# Tuning a minibinder against a putative acetyltransferase

The target was a putative acetyltransferase from Actinomycetes.

Target sequence: MTGLEVRPAQETDRTSVRRVVEAAFGEEGERVADLVEALHAARRVQLSLVAEVDGAVAGHVQLNHSWVDAREALVDVLVLSPLSVAPAHQRSGLGTTLVATALAAARESGAPAVFLEGAPGYYGARGFGRASEHGFERPSVRIPDPAFQVALLPAHEAWMTGRLVYCDPFWAHDCVGLRDPLLAELEERLG

Starting binder: MFNASREDLRKSDDLGRKVRYRERVVEKARVLLENGELSKDRFTPEELKALKEEIELYKKHPGYY

Folding the sequences together gives this model.
């Protein structure tokens, strides 16, 4: 990718980041963009990266603080959310670069793991695997087990297992998994 | 990196607990519907309020990831 630069996001990038997030997430774009801003306001953001292509912001990835409530101790972990690539740049390797850069930074920070909700095929090729296979529990049943993914980093130790607890903005902005489509049928049945 | 505390965890988990309660009410409704037993009489007033709120939220934002 010619002219590609990945760098920390700055305050002057706020509008561009919102635009890219909204474009990438379609119908959910406003809610995900509001989540991004709420995570910053709550001081939960550990890392925010933008990808510039020819001087224009075309991608964004964010690592946010959350916890694993392990038996032995409370473990500080990171949640990768969102990963956004402008539609014009999708399938160009930009998302792969953003994820690789984010994981390298997470490793350097000493974080033991990075979690996300995402397509297993996409993230499985990029350092992630099914989190339940490593003793982690979903923060909510709204997250399908195959989408509950983790990248284990060198600081991870085998005792670091248990339930992932999302930080408050994920819950407050309704950004945890999917609602059951049965709800449409329930309204009909209950009147 | 933020320095988490048990108090920060507790506040976030309280929000999650409220969401999980609503999830359990929806699951109760699913089981009742599948068994042909769904009716308002099978829910407390608190559960019906939670279910109605979930239905309204779904209509506005179906929720995708």
């Amino acid at each position: 990718m010619t002219g590609l630069e990945v760098r920390p996001a700055q305050e002057t990038d706020r509008t561009s980041v919102r635009r890219v997030v909204e474009a990438a997430f379609g119908e959910e774009g406003e809610r995900v963009a509001d989540l991004v801003e709420a995570l910053h306001a709550a001081r939960r953001v550990q890392l925010s990266l933008v990808a510039e292509v020819d001087g224009a912001v075309a991608g964004h990835v964010q690592l946010n603080h959350s916890w694993v409530d392990a038996r032995e101790a409370l473990v500080d972990v990171l949640v990768l959310s969102p990963l956004s690539v402008a539609p014009a740049h999708q399938r160009s390797g930009l998302g792969t670069t953003l994820v690789a850069t984010a994981l390298a930074a997470a490793r350097e920070s000493g974080a033991p793991a990075v979690f996300l909700e995402g397509a297993p095929g996409y993230y499985g090729a990029r350092g992630f695997g099914r989190a339940s296979e490593h003793g982690f529990e979903r923060p909510s049943v709204r997250i399908p087990d195959p989408a509950f993914q983790v990248a284990l980093l060198p600081a991870h130790e085998a005792w670091m297992t248990g339930r992932l607890v999302y930080c408050d903005p994920f819950w407050a902005h309704d950004c945890v998994g999917l609602r059951d489509p049965l709800l449409a049928e329930l309204e009909e049945r209950l009147g | 990196m933020f320095n988490a505390s048990r108090e920060d965890l507790r506040k976030s988990d309280d929000l999650g607990r409220k969401v999980r309660y609503r999830e359990r009410v929806v699951e109760k409704a699913r089981v009742l519907l599948e068994n042909g037993e769904l009716s308002k009489d099978r829910f407390t007033p608190e559960e019906l309020k939670a279910l109605k709120e979930e239905i309204e939220l779904y209509k506005k934002h179906p929720g995708y990831y």

All structures and binding effects here came from computation, not measurement.

## The first helix and the tail

The first trial was Leu15→Tyr, in the binder's first helix, where leucine rested against the target's Asp168 and Trp171. The change was predicted to be detrimental to binding. The variant could not be placed reliably on the target, so there were no contacts to explain why.

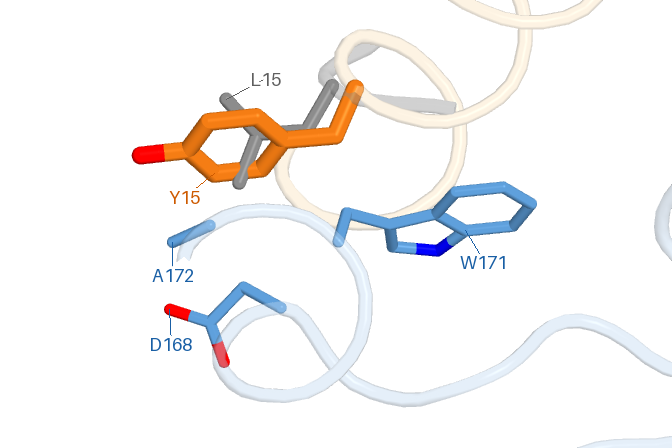
Leu15→Tyr near Asp168, Trp171 and Ala172, with the old side chain in gray, the new one in orange and target residues in blue. Here and below, any dashes link polar atoms that lie close in one sampled model; the text counts only contacts that most of the models share.

Glu23→Phe, farther along that helix, replaced a glutamate that hydrogen-bonded to the target's Ser140, touched Val141 and formed a salt bridge with Arg142. This form was predicted to perform worse than the current lead, still the starting design. Its binding position was uncertain, but a bulky, nonpolar ring may have suited this largely polar spot poorly.

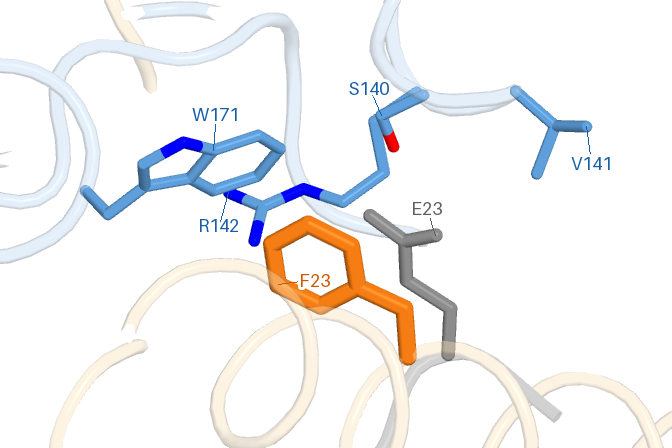
Glu23→Phe beside the target's Ser140, Val141 and Arg142.

Leu15→Met + Tyr65→Leu changed both the leucine on the target's Asp168 and Trp171 and the binder's last residue, which lay against the target's Pro144, Ala147, Gly177 and Leu178. The variant was expected to bind about equally well, and the lead stayed. Methionine kept leucine's partners and added Ala172, while Leu65 only grazed Leu178. Either both changes mattered little, or a gain offset a loss.

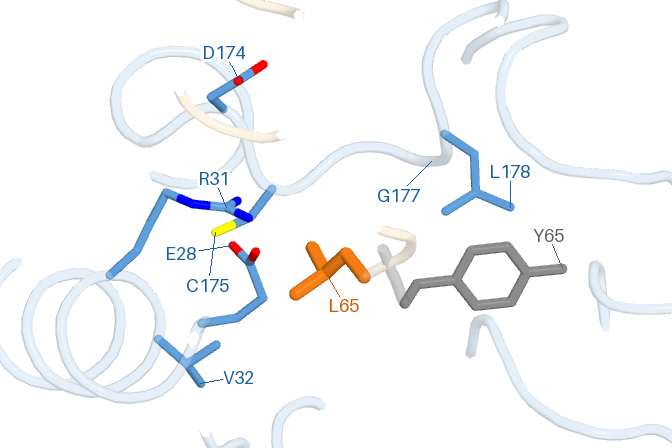
Tyr65→Leu near the target's Cys175, Gly177 and Leu178.

## Around the target's Arg142 and Arg179

Tyr58→Gln removed a ring in the binder's second helix that lay across the target's Arg179, Pro181, Leu183 and Ala184. For predicted binding, the change was detrimental. No dependable complex emerged. Glutamine probably could not replace the broad surface that tyrosine offered this mostly nonpolar patch.

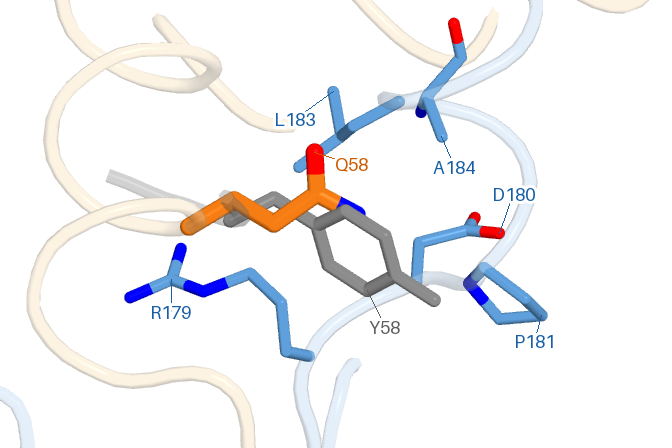
Tyr58→Gln with the target's Arg179, Pro181, Leu183 and Ala184.

Glu23→Gln + Glu56→Gln neutralized the binder glutamate that engaged the target's Ser140, Val141 and Arg142, and another that sat near the like-charged Glu187 of the target. The modelled performance was on a par with the current lead, which was retained. Gln23 kept only Val141, and Gln56 barely reached Glu187. Relief from repulsion may have balanced the lost polar bonds, or neither may have counted for much.

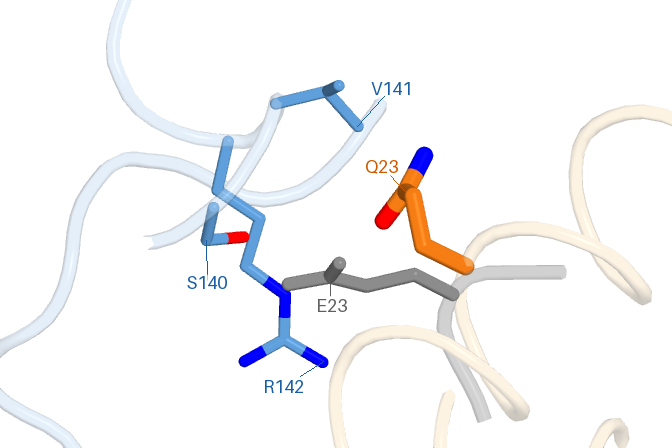
Glu23→Gln beside the target's Ser140, Val141 and Arg142.

Glu54→Arg reversed a charge in the second helix, where glutamate formed salt bridges with the target's Arg142 and Arg179 and touched Leu183. The variant was predicted to bind worse. Its placement was unreliable, but a positive charge between those arginines would probably have turned attraction into repulsion.

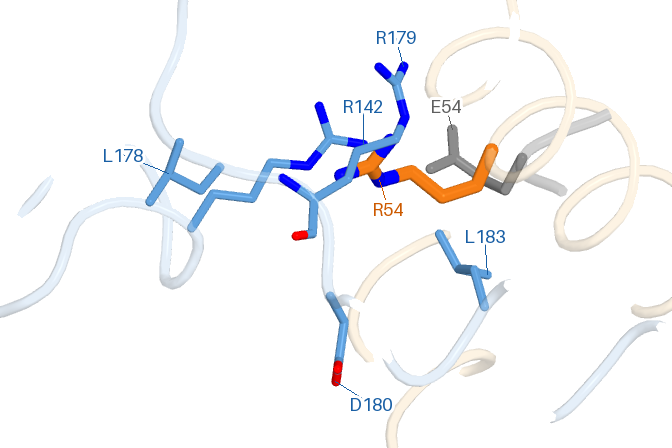
Glu54→Arg, laid onto the earlier design's pose, near the target's Arg142, Arg179 and Leu183.

Tyr58→Asp put a short acid in place of the ring covering the target's Arg179, Pro181, Leu183 and Ala184. The computed effect on binding was detrimental, with no trustworthy arrangement of the complex. As with glutamine, lost nonpolar packing was the likely cause, and the chance to pair with Arg179 apparently did not compensate.

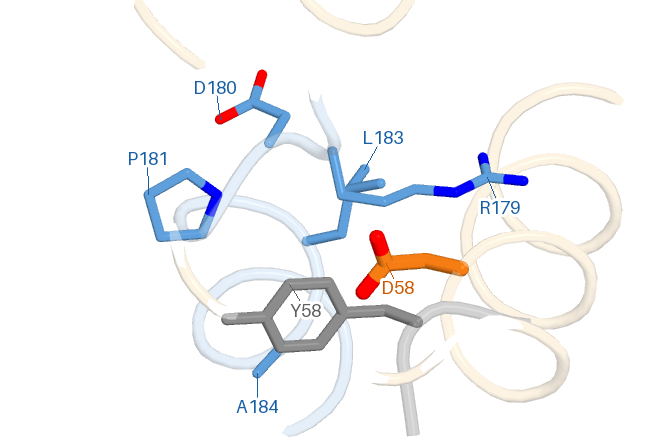
Tyr58→Asp with the target's Arg179, Pro181, Leu183 and Ala184.

## The tail and the helix faces

Tyr64→Ile altered the binder's tail, where tyrosine leaned on the target's Glu28. This form was predicted to outperform the current lead and took its place. Isoleucine still touched Glu28, and its backbone now hydrogen-bonded to that of the target's Gly177. The binder's His61 also gained contact with the target's Asp174, although its Arg22 came near the like-charged Arg179. The smaller, branched side chain may have let the tail settle closer.

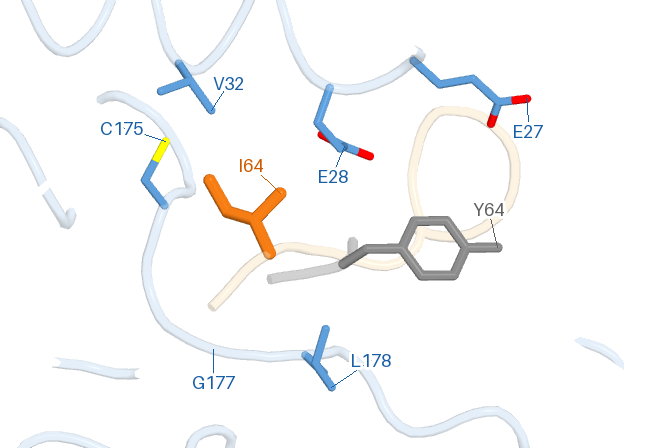
Tyr64→Ile near the target's Glu28, Val32, Cys175 and Gly177.

Leu15→Lys brought a positive charge to the binder position facing the target's Asp168 and Trp171. The variant was predicted to bind far worse, and no credible binding position was found. Although an acid lay nearby, covering the tryptophan with an uncharged side chain probably mattered more than a possible salt bridge.

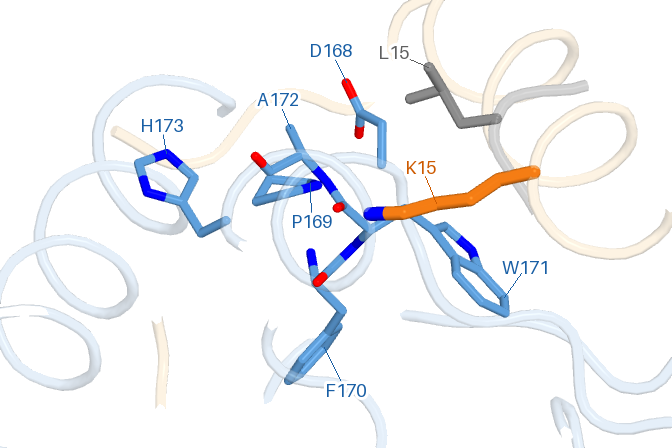
Leu15→Lys, laid onto the earlier design's pose, near the target's Asp168, Trp171 and Ala172.

Leu51→Ala shortened a second-helix residue that only brushed the target's Leu186 and Leu190 in the current lead. For modelled binding, this was severely detrimental, and the complex was left uncertain. Such light contacts did not explain so large a loss. Leucine may also have supported the binder's own helix packing.

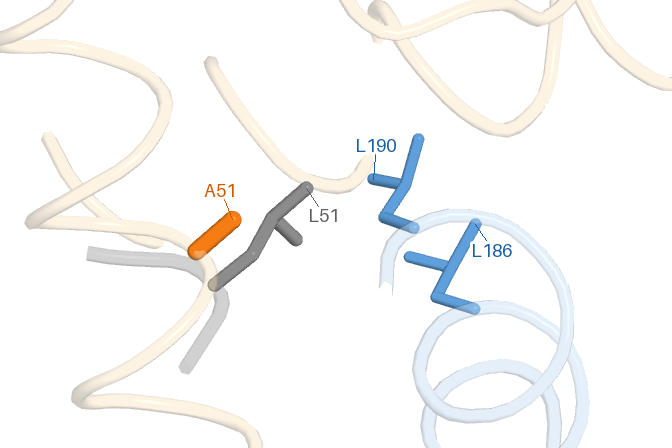
Leu51→Ala beside the target's Leu186 and Leu190.

## The N-terminal loop and the first helix

Phe2→Leu + Leu9→Tyr changed a residue in the binder's opening loop that touched the target's Gln46 and His65, and a first-helix residue resting on the target's Trp67, Leu74 and Val165. This form was predicted to perform far better than the current lead and replaced it.

Leu2 kept the old partners, added Arg44 and Val45, and made a backbone hydrogen bond to Gln46. Tyr9 retained leucine's packing and hydrogen-bonded to Asp69. The binder's Met1 also reached the target's Asp76 and Val77, while some tail contacts disappeared. A snugger N-terminal fit probably helped, but neither change could be credited alone.

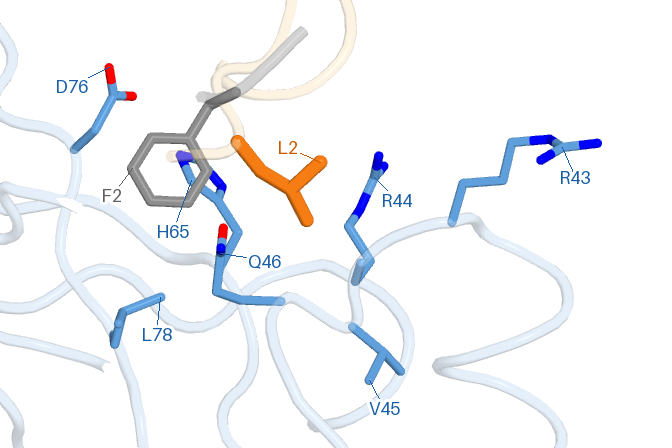
Phe2→Leu among the target's Arg44, Val45, Gln46 and His65.

Asn3→Ser + Leu15→Tyr combined a loop position that skimmed the target's His65 and Asp76 with the leucine on the target's Asp168 and Trp171. The variant was expected to bind about as well as the lead and was not kept. Ser3 remained peripheral, while Tyr15 held leucine's contacts and added Ala172. Tyrosine could therefore fit here, so its earlier setback may have depended on the rest of the binder.

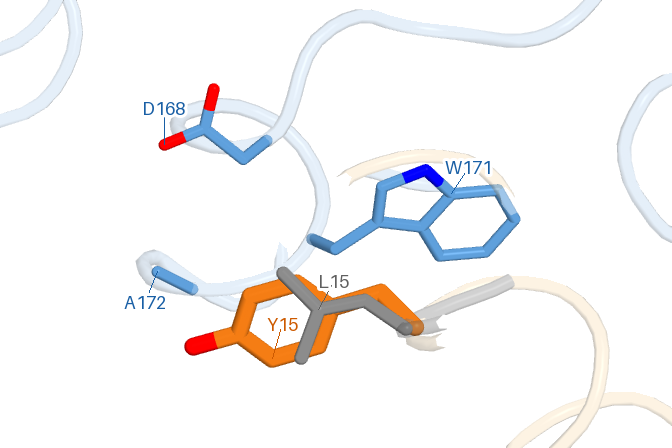
Leu15→Tyr against the target's Asp168, Trp171 and Ala172.

Ala4→Leu enlarged a residue in the opening loop that touched only the target's Trp67. The change was predicted to benefit binding, and the variant became the current lead. Leucine reached Arg44 and His65 as well as Trp67, probably filling space that alanine had left open. At the binder's other end, His61 regained a hydrogen bond to the target's Asp174.

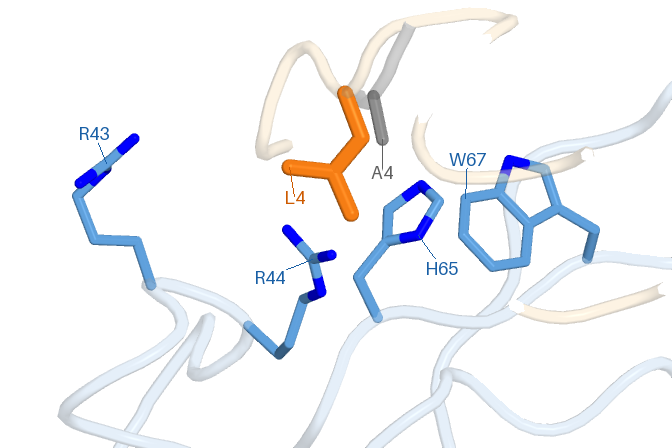
Ala4→Leu among the target's Arg44, His65 and Trp67.

Asp13→Gln + Leu15→Tyr replaced a first-helix aspartate salt-bridged to the target's Arg163, along with the leucine on Asp168 and Trp171. In the prediction, this form performed worse than the current lead. Gln13 lost the bridge and only grazed the target's Asp69 and Val165, while Tyr15 again added Ala172. The missing charge may have contributed, but tyrosine's mixed history left the cause unresolved.

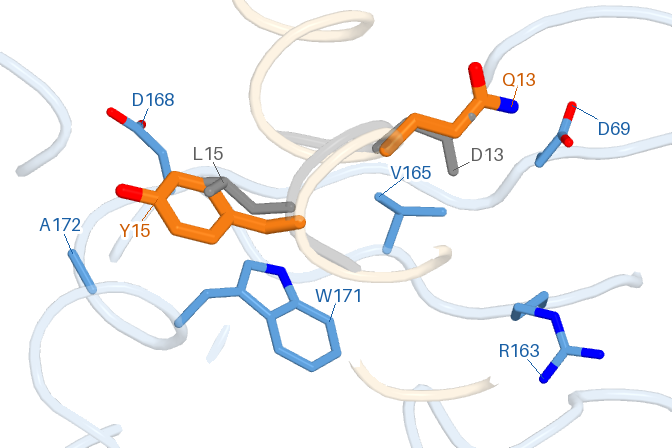
Asp13→Gln + Leu15→Tyr near the target's Asp69, Arg163, Val165, Asp168 and Trp171.

Tyr9→Phe removed the binder hydroxyl that bonded to the target's Asp69, leaving the ring that sat on Trp67, Leu74 and Val165. Predicted binding was about equal, so tyrosine stayed. Phenylalanine touched all the same residues without the hydrogen bond, suggesting that packing mattered more than the hydroxyl. The binder's Asp13 also lost its bridge to the target's Arg163, so that pairing did not appear essential.

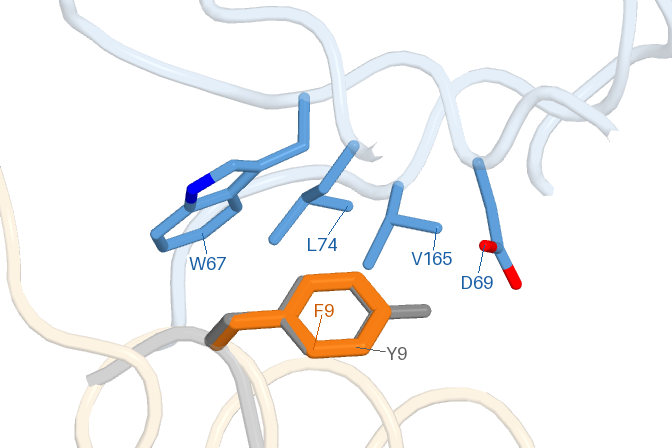
Tyr9→Phe against the target's Trp67, Asp69, Leu74 and Val165.

## Along the target's C-terminal helix

Ser39→Arg changed the loop between the binder's helices, where serine scarcely met the target's Leu190. The computed effect on binding was neutral, and the change was not adopted. Arginine made the same faint contact, probably leaving its charge out in solvent.

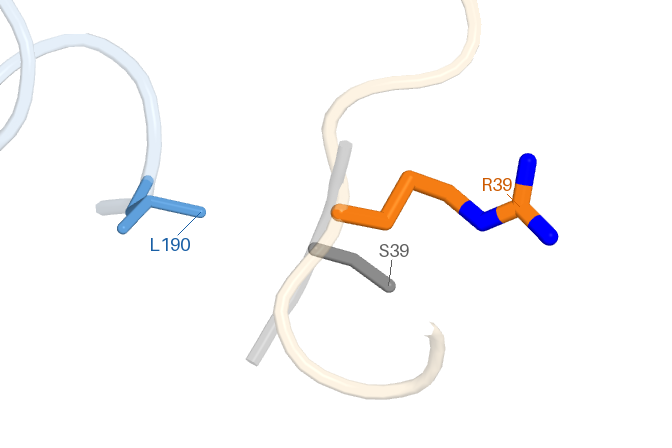
Ser39→Arg near the target's Leu190.

Arg30→Lys swapped a first-helix residue that formed a salt bridge with the target's Asp180 and lay against Leu182. This form was predicted to perform on a par with the current lead, so arginine remained. Lysine preserved both interactions, suggesting that either long, positive side chain could serve.

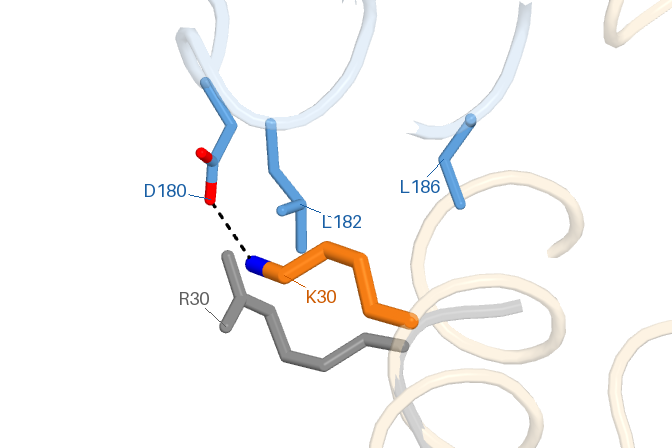
Arg30→Lys with the target's Asp180, Leu182 and Leu186.

## What this target wants

The best design overall carried Phe2→Leu + Ala4→Leu + Leu9→Tyr + Tyr64→Ile. It was predicted to bind far better than the starting design, with a confidently modelled interface.

Final binder: MLNLSREDYRKSDDLGRKVRYRERVVEKARVLLENGELSKDRFTPEELKALKEEIELYKKHPGIY

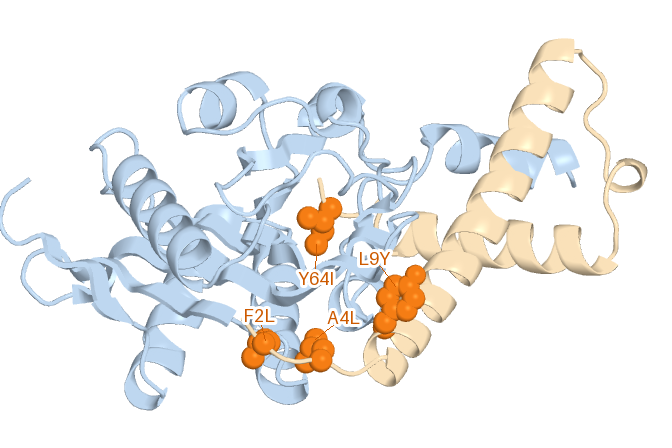
The final complex, with the target in pale blue, the binder in pale orange and the side chains that differ from the start as orange spheres.

The predictions favored close nonpolar packing at the binder's N-terminus. Leucine at position 4 suited the target's Arg44, His65 and Trp67. Leucine at 2 worked together with an aromatic ring at 9, either tyrosine or phenylalanine, over the target's Trp67, Leu74 and Val165. In the tail, isoleucine was preferred to tyrosine at 64, with its backbone bonded to the target's Gly177.

Along the binder's helices, the predictions favored keeping Leu15 on the target's Trp171, Leu51 near Leu190, and Tyr58 across Pro181 and Leu183. They also supported an acid at 54, between the target's Arg142 and Arg179, while either arginine or lysine at 30 could pair with Asp180. Binder positions 3 and 39 looked permissive in the changes tried.

The changes to avoid, on these predictions, were above all lysine at 15 and alanine at 51, followed by arginine at 54, phenylalanine at 23, and glutamine or aspartate at 58. Tyrosine at 15 never came with a predicted gain, and replacing Asp13 remained of uncertain cost.